# Designing a minibinder against a lactamase

The target is a protein annotated as a lactamase, possibly one domain of it, from an unclassified member of the Candidatus Peregrinibacteria. The binding site centers on an exposed stretch of short strands and loops, which is met by a 64-residue minibinder.

Target sequence: MEIVYYGHSCFQIKNKKINIVMDPYDHPDLKLKLPDLKADVVTVSHAHRDHNAVHKIQDNPRVLDWPGEYEVNEVSFTGISSFHDNENGATRGENVIFIIKTNGTTVCHLGDLGCKLTEAQIDQLGQIDVLLIPMGGKVSLDAKLAKEVVEQIEPRVVIPMHYKLPDTISELAPVDDFLKVMNLASQNLDSLNLEKISVPEDKTEIVVLKPQIS

Starting binder: MRRFRLLRILDVQVSRNYVRIPFLAEDDFGVFIAYGEFPYDPSRPMTKEEAEAYLREKRPDRLR

This is the structural model for those sequences.
Amino acid sequence: MEIVYYGHSCFQIKNKKINIVMDPYDHPDLKLKLPDLKADVVTVSHAHRDHNAVHKIQDNPRVLDWPGEYEVNEVSFTGISSFHDNENGATRGENVIFIIKTNGTTVCHLGDLGCKLTEAQIDQLGQIDVLLIPMGGKVSLDAKLAKEVVEQIEPRVVIPMHYKLPDTISELAPVDDFLKVMNLASQNLDSLNLEKISVPEDKTEIVVLKPQIS
Amino acid sequence: MRRFRLLRILDVQVSRNYVRIPFLAEDDFGVFIAYGEFPYDPSRPMTKEEAEAYLREKRPDRLR
């Protein structure tokens, strides 16, 4: 199983069973160009301005964008509703946390989560091996809140997302703010290949993935 | 947005400030379990018939 980052909140998970793209974007303000990708499944955590980006994903993927329980090619998907009760109110209640279970690994994409998880949400998550977490602030978690959420989930690997990238006009915080707040062992990789790298058993490590964009 | 068919209400779970409505849904790729979750007055119980109407009122953009 390989996990690849394409910038913003877009990831790809691929193995022999399935090709999954998460939160594909096509937004002029990002100044990012998503490569041509194929997928069996596209997950969408938030349907705001990035709704059109699903049409850019080739091979007629099944789109999962609603809280629920799904199975595709023997891969389990769970969508969990999240609530933005303090800051953004009712319009942010459409953020879906996606949990993907494949090849004995559990990957969680938090989308644009903006606050700490409730006890019910933590129970629904269960044990998470790889956590894809926003930390850039604004309408999602900032670095301090992201640390608190990591402590709630206790994942084995943390991959930051939704942060300022070079040559963007984003007001998001840089990833270094998260790395400083976390103060954990970290490494930079081009992709996370779980056939080559084992997840930690008894600690949390940070992996910063280089966005695979031009 | 793609709309999916509501096949059957599975349960209605009213908590302190929310209702959670698991339901069986169908799209072009098959059947799945979906959840409607909304702010809700816990002093007012909800039947399965009321839950279907409520889902269609809250998300007419997603249900056929």

Nothing here is measured in a laboratory: structures and outcomes alike are computed. Each step makes one or more swaps in the baseline, the best design so far, and is compared with it. Both chains have an Arg62, so keep track of which is meant.

## The binder's strands and the loop between them

We begin with the binder carrying Phe32Glu, which is predicted to underperform the baseline by a wide margin. Phe32, in the binder's third strand, packs against target Tyr70, while the glutamate variant has no reliable placement. A charged group probably substitutes poorly for this ring-to-ring contact. The baseline stays.

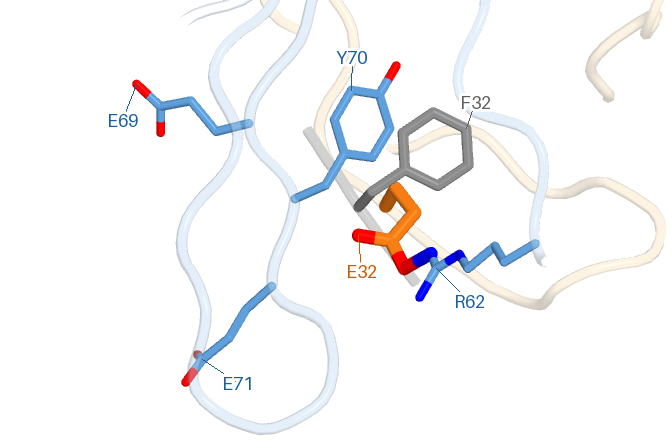
Phe32Glu near target Arg62, Glu69, Tyr70 and Glu71, with the old side chain gray, the new one orange and target residues blue. Throughout, dashed lines are the polar contacts of just the one model drawn; the text follows the consensus of the predictions, so the two can differ.

Introduced into the second strand, Tyr18Gly is a neutral change for predicted binding. Neither residue touches the target consistently, which may be why losing a whole ring matters so little. The swap is not kept.

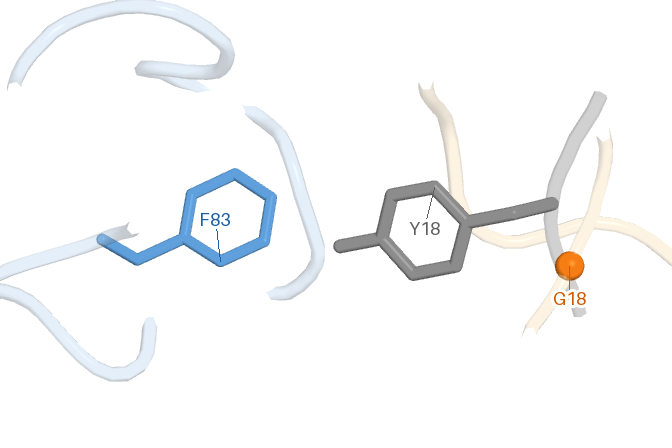
Tyr18Gly, with target Phe83.

Where Phe29Leu is made, predicted affinity falls steeply. Phe29 sits in the loop before the third strand and rests against target Arg62; with leucine, the model cannot settle on an arrangement. Aromatic faces pair well with arginine's flat, charged end, so being hydrophobic may not be enough. Phe29 stays.

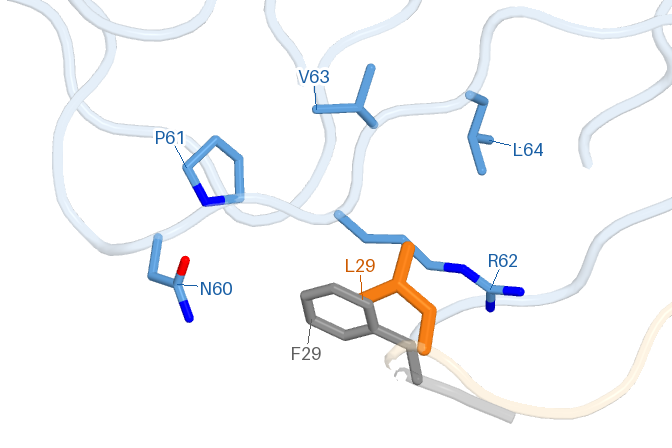
Phe29Leu laid onto the earlier design's pose, with target Asn60 through Leu64.

Trying Gly30Glu with Tyr35Gln, both in the third strand, we see modelled binding drop. Gly30 only grazes target Arg62, and Glu30 finds no lasting partner. Tyr35 lies along target Pro67, Gly68 and Glu69, hydrogen bonding to Trp66, Pro67 and Glu69. The variant docks differently: Gln35 packs on Trp66 and Tyr70, hydrogen bonds to Tyr70, and pairs its backbone with Pro67 and Glu69. Losing the ring may permit this shift, but the swaps cannot be separated. Neither is kept.

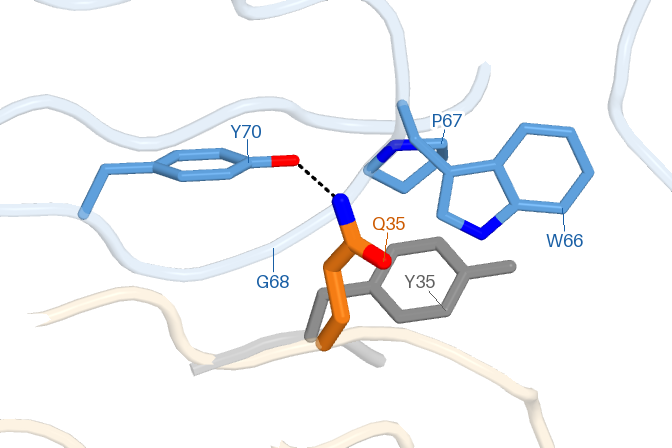
Tyr35Gln with target Trp66, Pro67, Gly68 and Tyr70, the old binder laid onto the new pose.

## Around target Arg62, Asp65 and Trp66

The pair Ile33Ser and Arg62Tyr is predicted to bind more loosely than the baseline. Ser33 keeps the third strand's backbone bond to target Glu69. Binder Arg62, in the C-terminal loop, forms a salt bridge with target Asp65 and packs on Trp66; tyrosine touches both but lacks the charge. Binder Tyr35 also trades its hydrogen bonds to Trp66 and Glu69 for contact with target Ser81. The lost bridge is a plausible cause, though Ser33 may contribute. Both swaps are dropped.

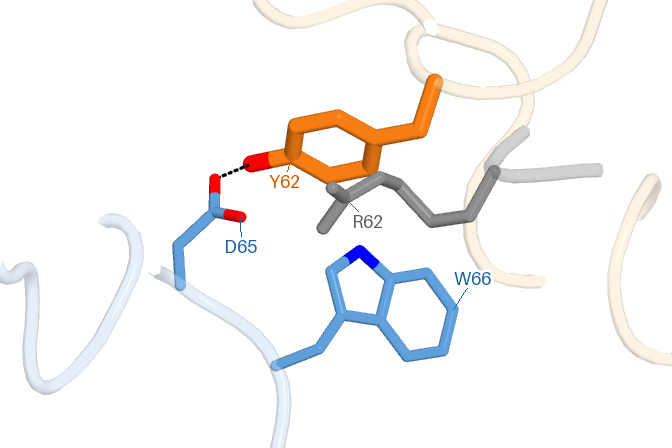
Arg62Tyr, with target Asp65 and Trp66.

For Arg62Trp alone, the computed verdict is strongly destabilizing for binding. The binder arginine's contacts with target Asp65 and Trp66 give way to an uncertain placement. A bulky neutral ring apparently cannot replace a flexible cation, so arginine stays.

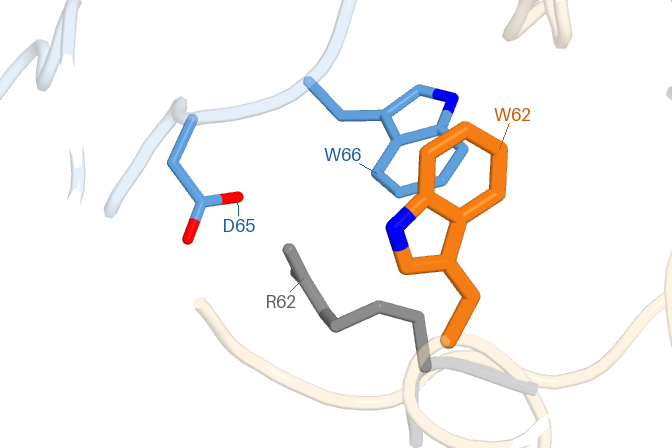
Arg62Trp laid onto the earlier design's pose, with target Asp65 and Trp66.

The binder carrying Phe29Lys is predicted to fall far short of the baseline. Lysine still lies against target Arg62, but it offers no ring and brings like charges together, both likely penalties. It is discarded.

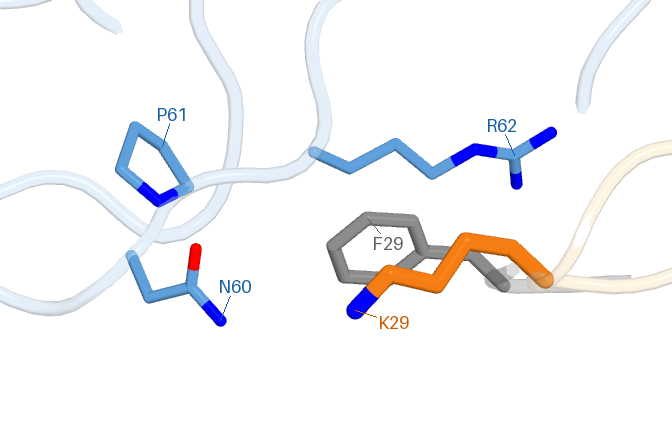
Phe29Lys, with target Asn60, Pro61 and Arg62.

Introduced near the binder's N-terminus, Arg2Thr is a predicted improvement for binding. Arg2 has no stable partner, whereas Thr2 packs on target Val63 and Asp65 and hydrogen bonds to Asp65, including through the backbone. Its short side chain, with a methyl and a hydroxyl, seems suited to a close approach. Binder Arg62 also gains a hydrogen bond to the Asp65 backbone, and binder Arg20 one to target Gln124. This design becomes the baseline.

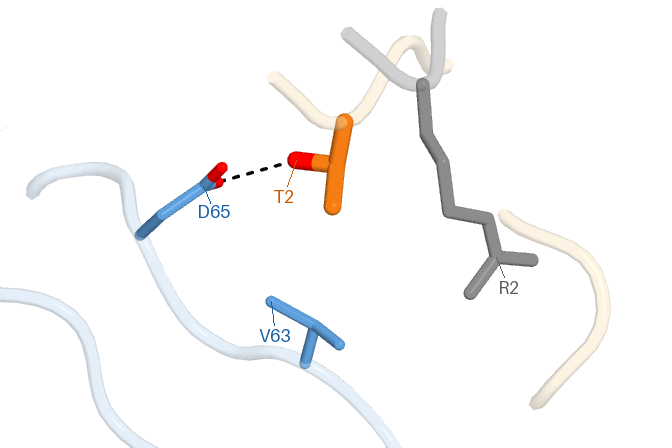
Arg2Thr, with target Val63 and Asp65.

Where Asp27Glu is made, in the second strand, predicted affinity slips. Either acid forms a salt bridge with target Arg62, but the variant loses binder Arg62's bond to the Asp65 backbone. The longer side chain may nudge the binder out of position. Asp27 stays.

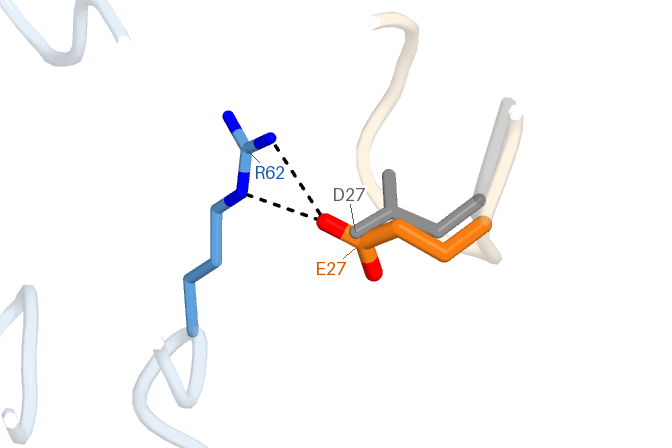
Asp27Glu, with target Arg62.

With Phe23Ile and Arg62Gln together, modelled binding drops sharply. In the second strand, Ile23 packs on target Trp66, which Phe23 only brushes. Binder Gln62, however, keeps none of arginine's contacts with Asp65 and Trp66, and Tyr35 loses its backbone bond to Trp66. New packing elsewhere, on target Phe83 and Trp66, evidently does not compensate. This fits a need for the cation, although Ile23 may share the blame. Neither swap is kept.

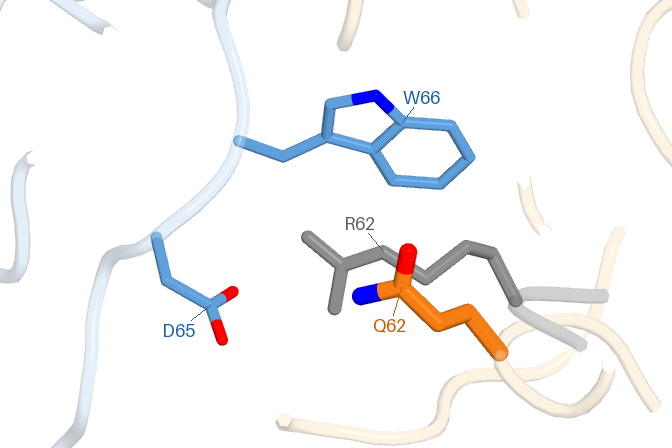
Arg62Gln, with target Asp65 and Trp66.

Phe29Met is predicted to be looser than the baseline. Methionine still packs on target Arg62, while binder Arg62 loses its bond to the Asp65 backbone. Its long, polarizable side chain may imitate a ring only partly. We keep phenylalanine.

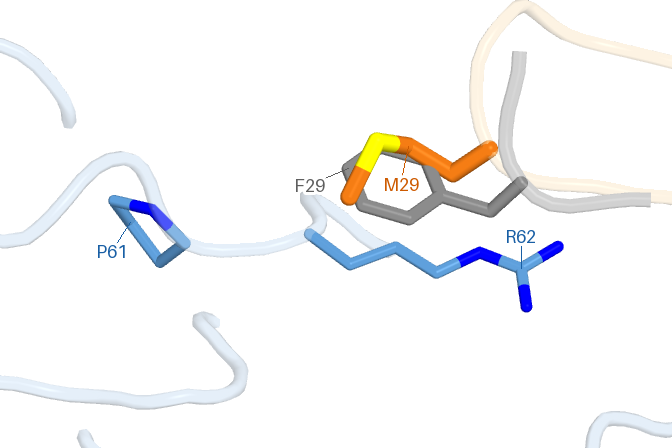
Phe29Met, with target Pro61 and Arg62.

For Phe29Pro, the computed verdict is heavily destabilizing for binding. Contact with target Arg62 persists, and the same bond to the Asp65 backbone disappears. Proline offers no aromatic face and may also distort the loop. The baseline is unchanged.

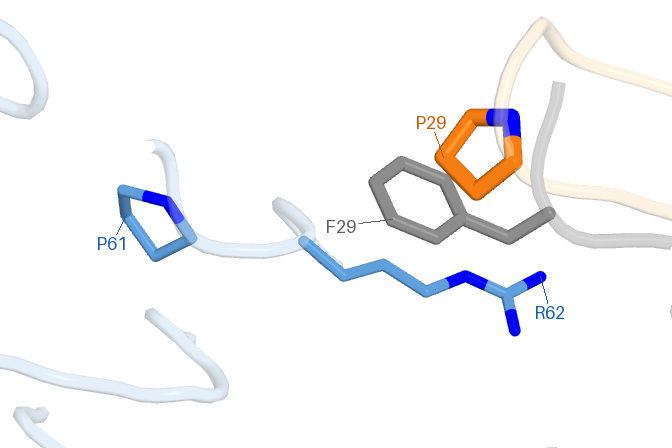
Phe29Pro, with target Pro61 and Arg62.

## Along the third strand and its flanking loops

The binder carrying Tyr35Glu is predicted to do far worse than the baseline. Glutamate keeps the backbone bonds to target Trp66 and Pro67 and still touches Pro67, but loses the packing on Gly68 and Glu69 and the hydrogen bond to Glu69. Binder Arg20 also lets go of target Gln124. Backbone pairing alone seems insufficient, and an acid near Glu69 may be repelled. Tyr35 stays.

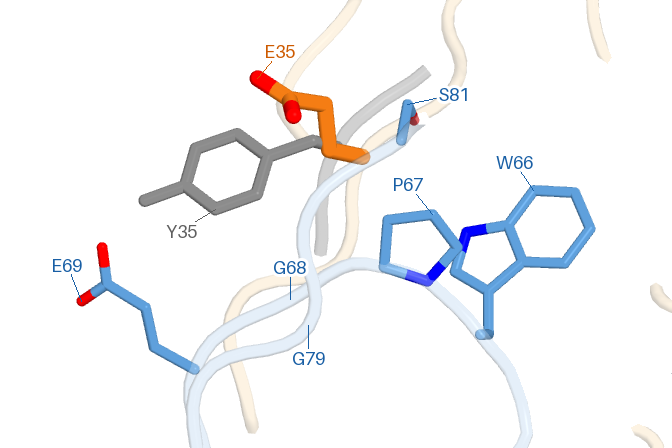
Tyr35Glu, with target Trp66, Pro67, Gly68, Glu69, Gly79 and Ser81.

Introduced farther along that strand, Glu37Ile is a large predicted setback for binding. Both residues pack on target Ser81, and the variant loses the bond from binder Arg20 to target Gln124. Glutamate can hydrogen bond to Ser81, as it does in the starting design, while isoleucine's side chain cannot. Still, the contacts do not fully explain so large a loss. Glu37 stays.

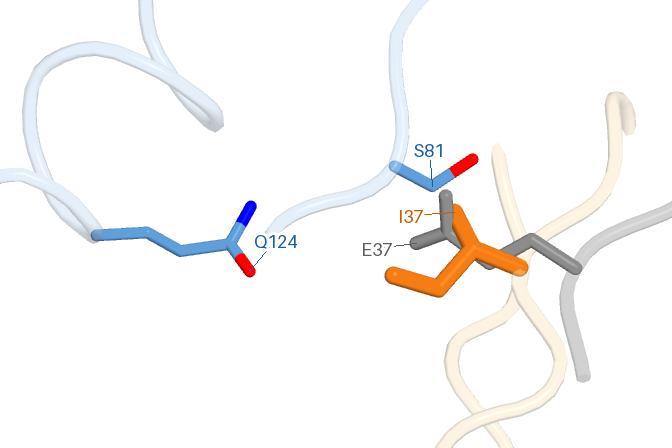
Glu37Ile, with target Ser81 and Gln124.

Where Phe29Trp and Phe32Tyr are made together, predicted affinity climbs. Trp29 packs on target Arg62 and Tyr32 on target Tyr70, as the phenylalanines do, although binder Asp27 loses its salt bridge to target Arg62. Tryptophan's broader face may suit the arginine better, and tyrosine adds a hydroxyl while preserving the ring, but neither swap can be credited alone. Both enter the baseline.

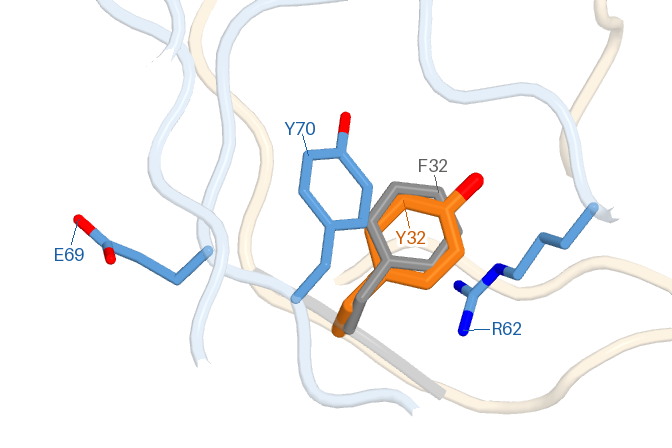
Phe32Tyr, with target Arg62, Glu69 and Tyr70.

Trying Asp41Pro, we see modelled binding hold steady. This loop position beyond the third strand makes no persistent target contact with either residue, which fits the result. The swap is not adopted.

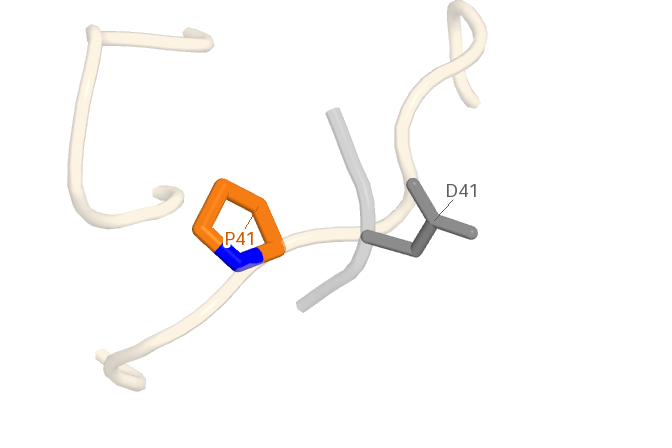
Asp41Pro, with no target residue close enough to be drawn.

## The interface as a whole

The best design carries Arg2Thr, Phe29Trp and Phe32Tyr. It is predicted to bind better than the starting design, with a confidently modelled interface.

Final binder: MTRFRLLRILDVQVSRNYVRIPFLAEDDWGVYIAYGEFPYDPSRPMTKEEAEAYLREKRPDRLR

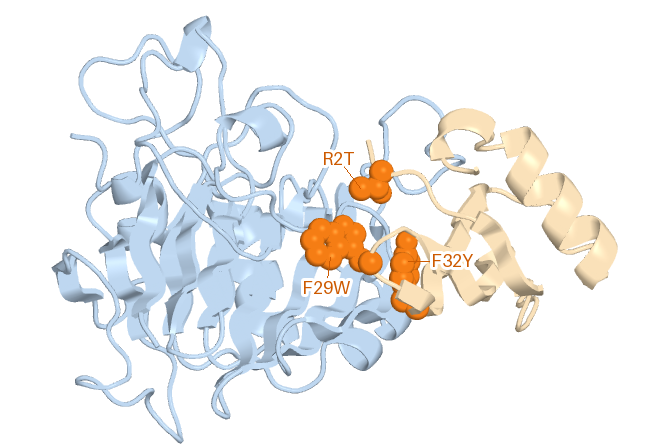
The final complex, with the target pale blue, the binder pale orange and the side chains that differ from the start as orange spheres.

The predictions favor a binder strand that pairs with the target's edge, through the backbones of binder residues 33 and 35, and is flanked by aromatic side chains. These are tyrosine at 35 across target Pro67 to Glu69, phenylalanine or tyrosine at 32 against Tyr70, and phenylalanine or tryptophan at 29 against target Arg62. The best design combines Trp29 with Tyr32.

Around target Asp65, the models favor threonine at binder position 2 and arginine at 62, which also joins binder Phe4 and Arg59 in packing on Trp66. Glutamate is preferred at 37, beside target Ser81. Aspartate does better than glutamate at 27, although its salt bridge is absent from the best design. Positions 18 and 41 tolerate the swaps tried.

The predictions argue against nonaromatic residues at 29, glutamate at 32 or 35, isoleucine at 37, and neutral replacements for the binder's Arg62.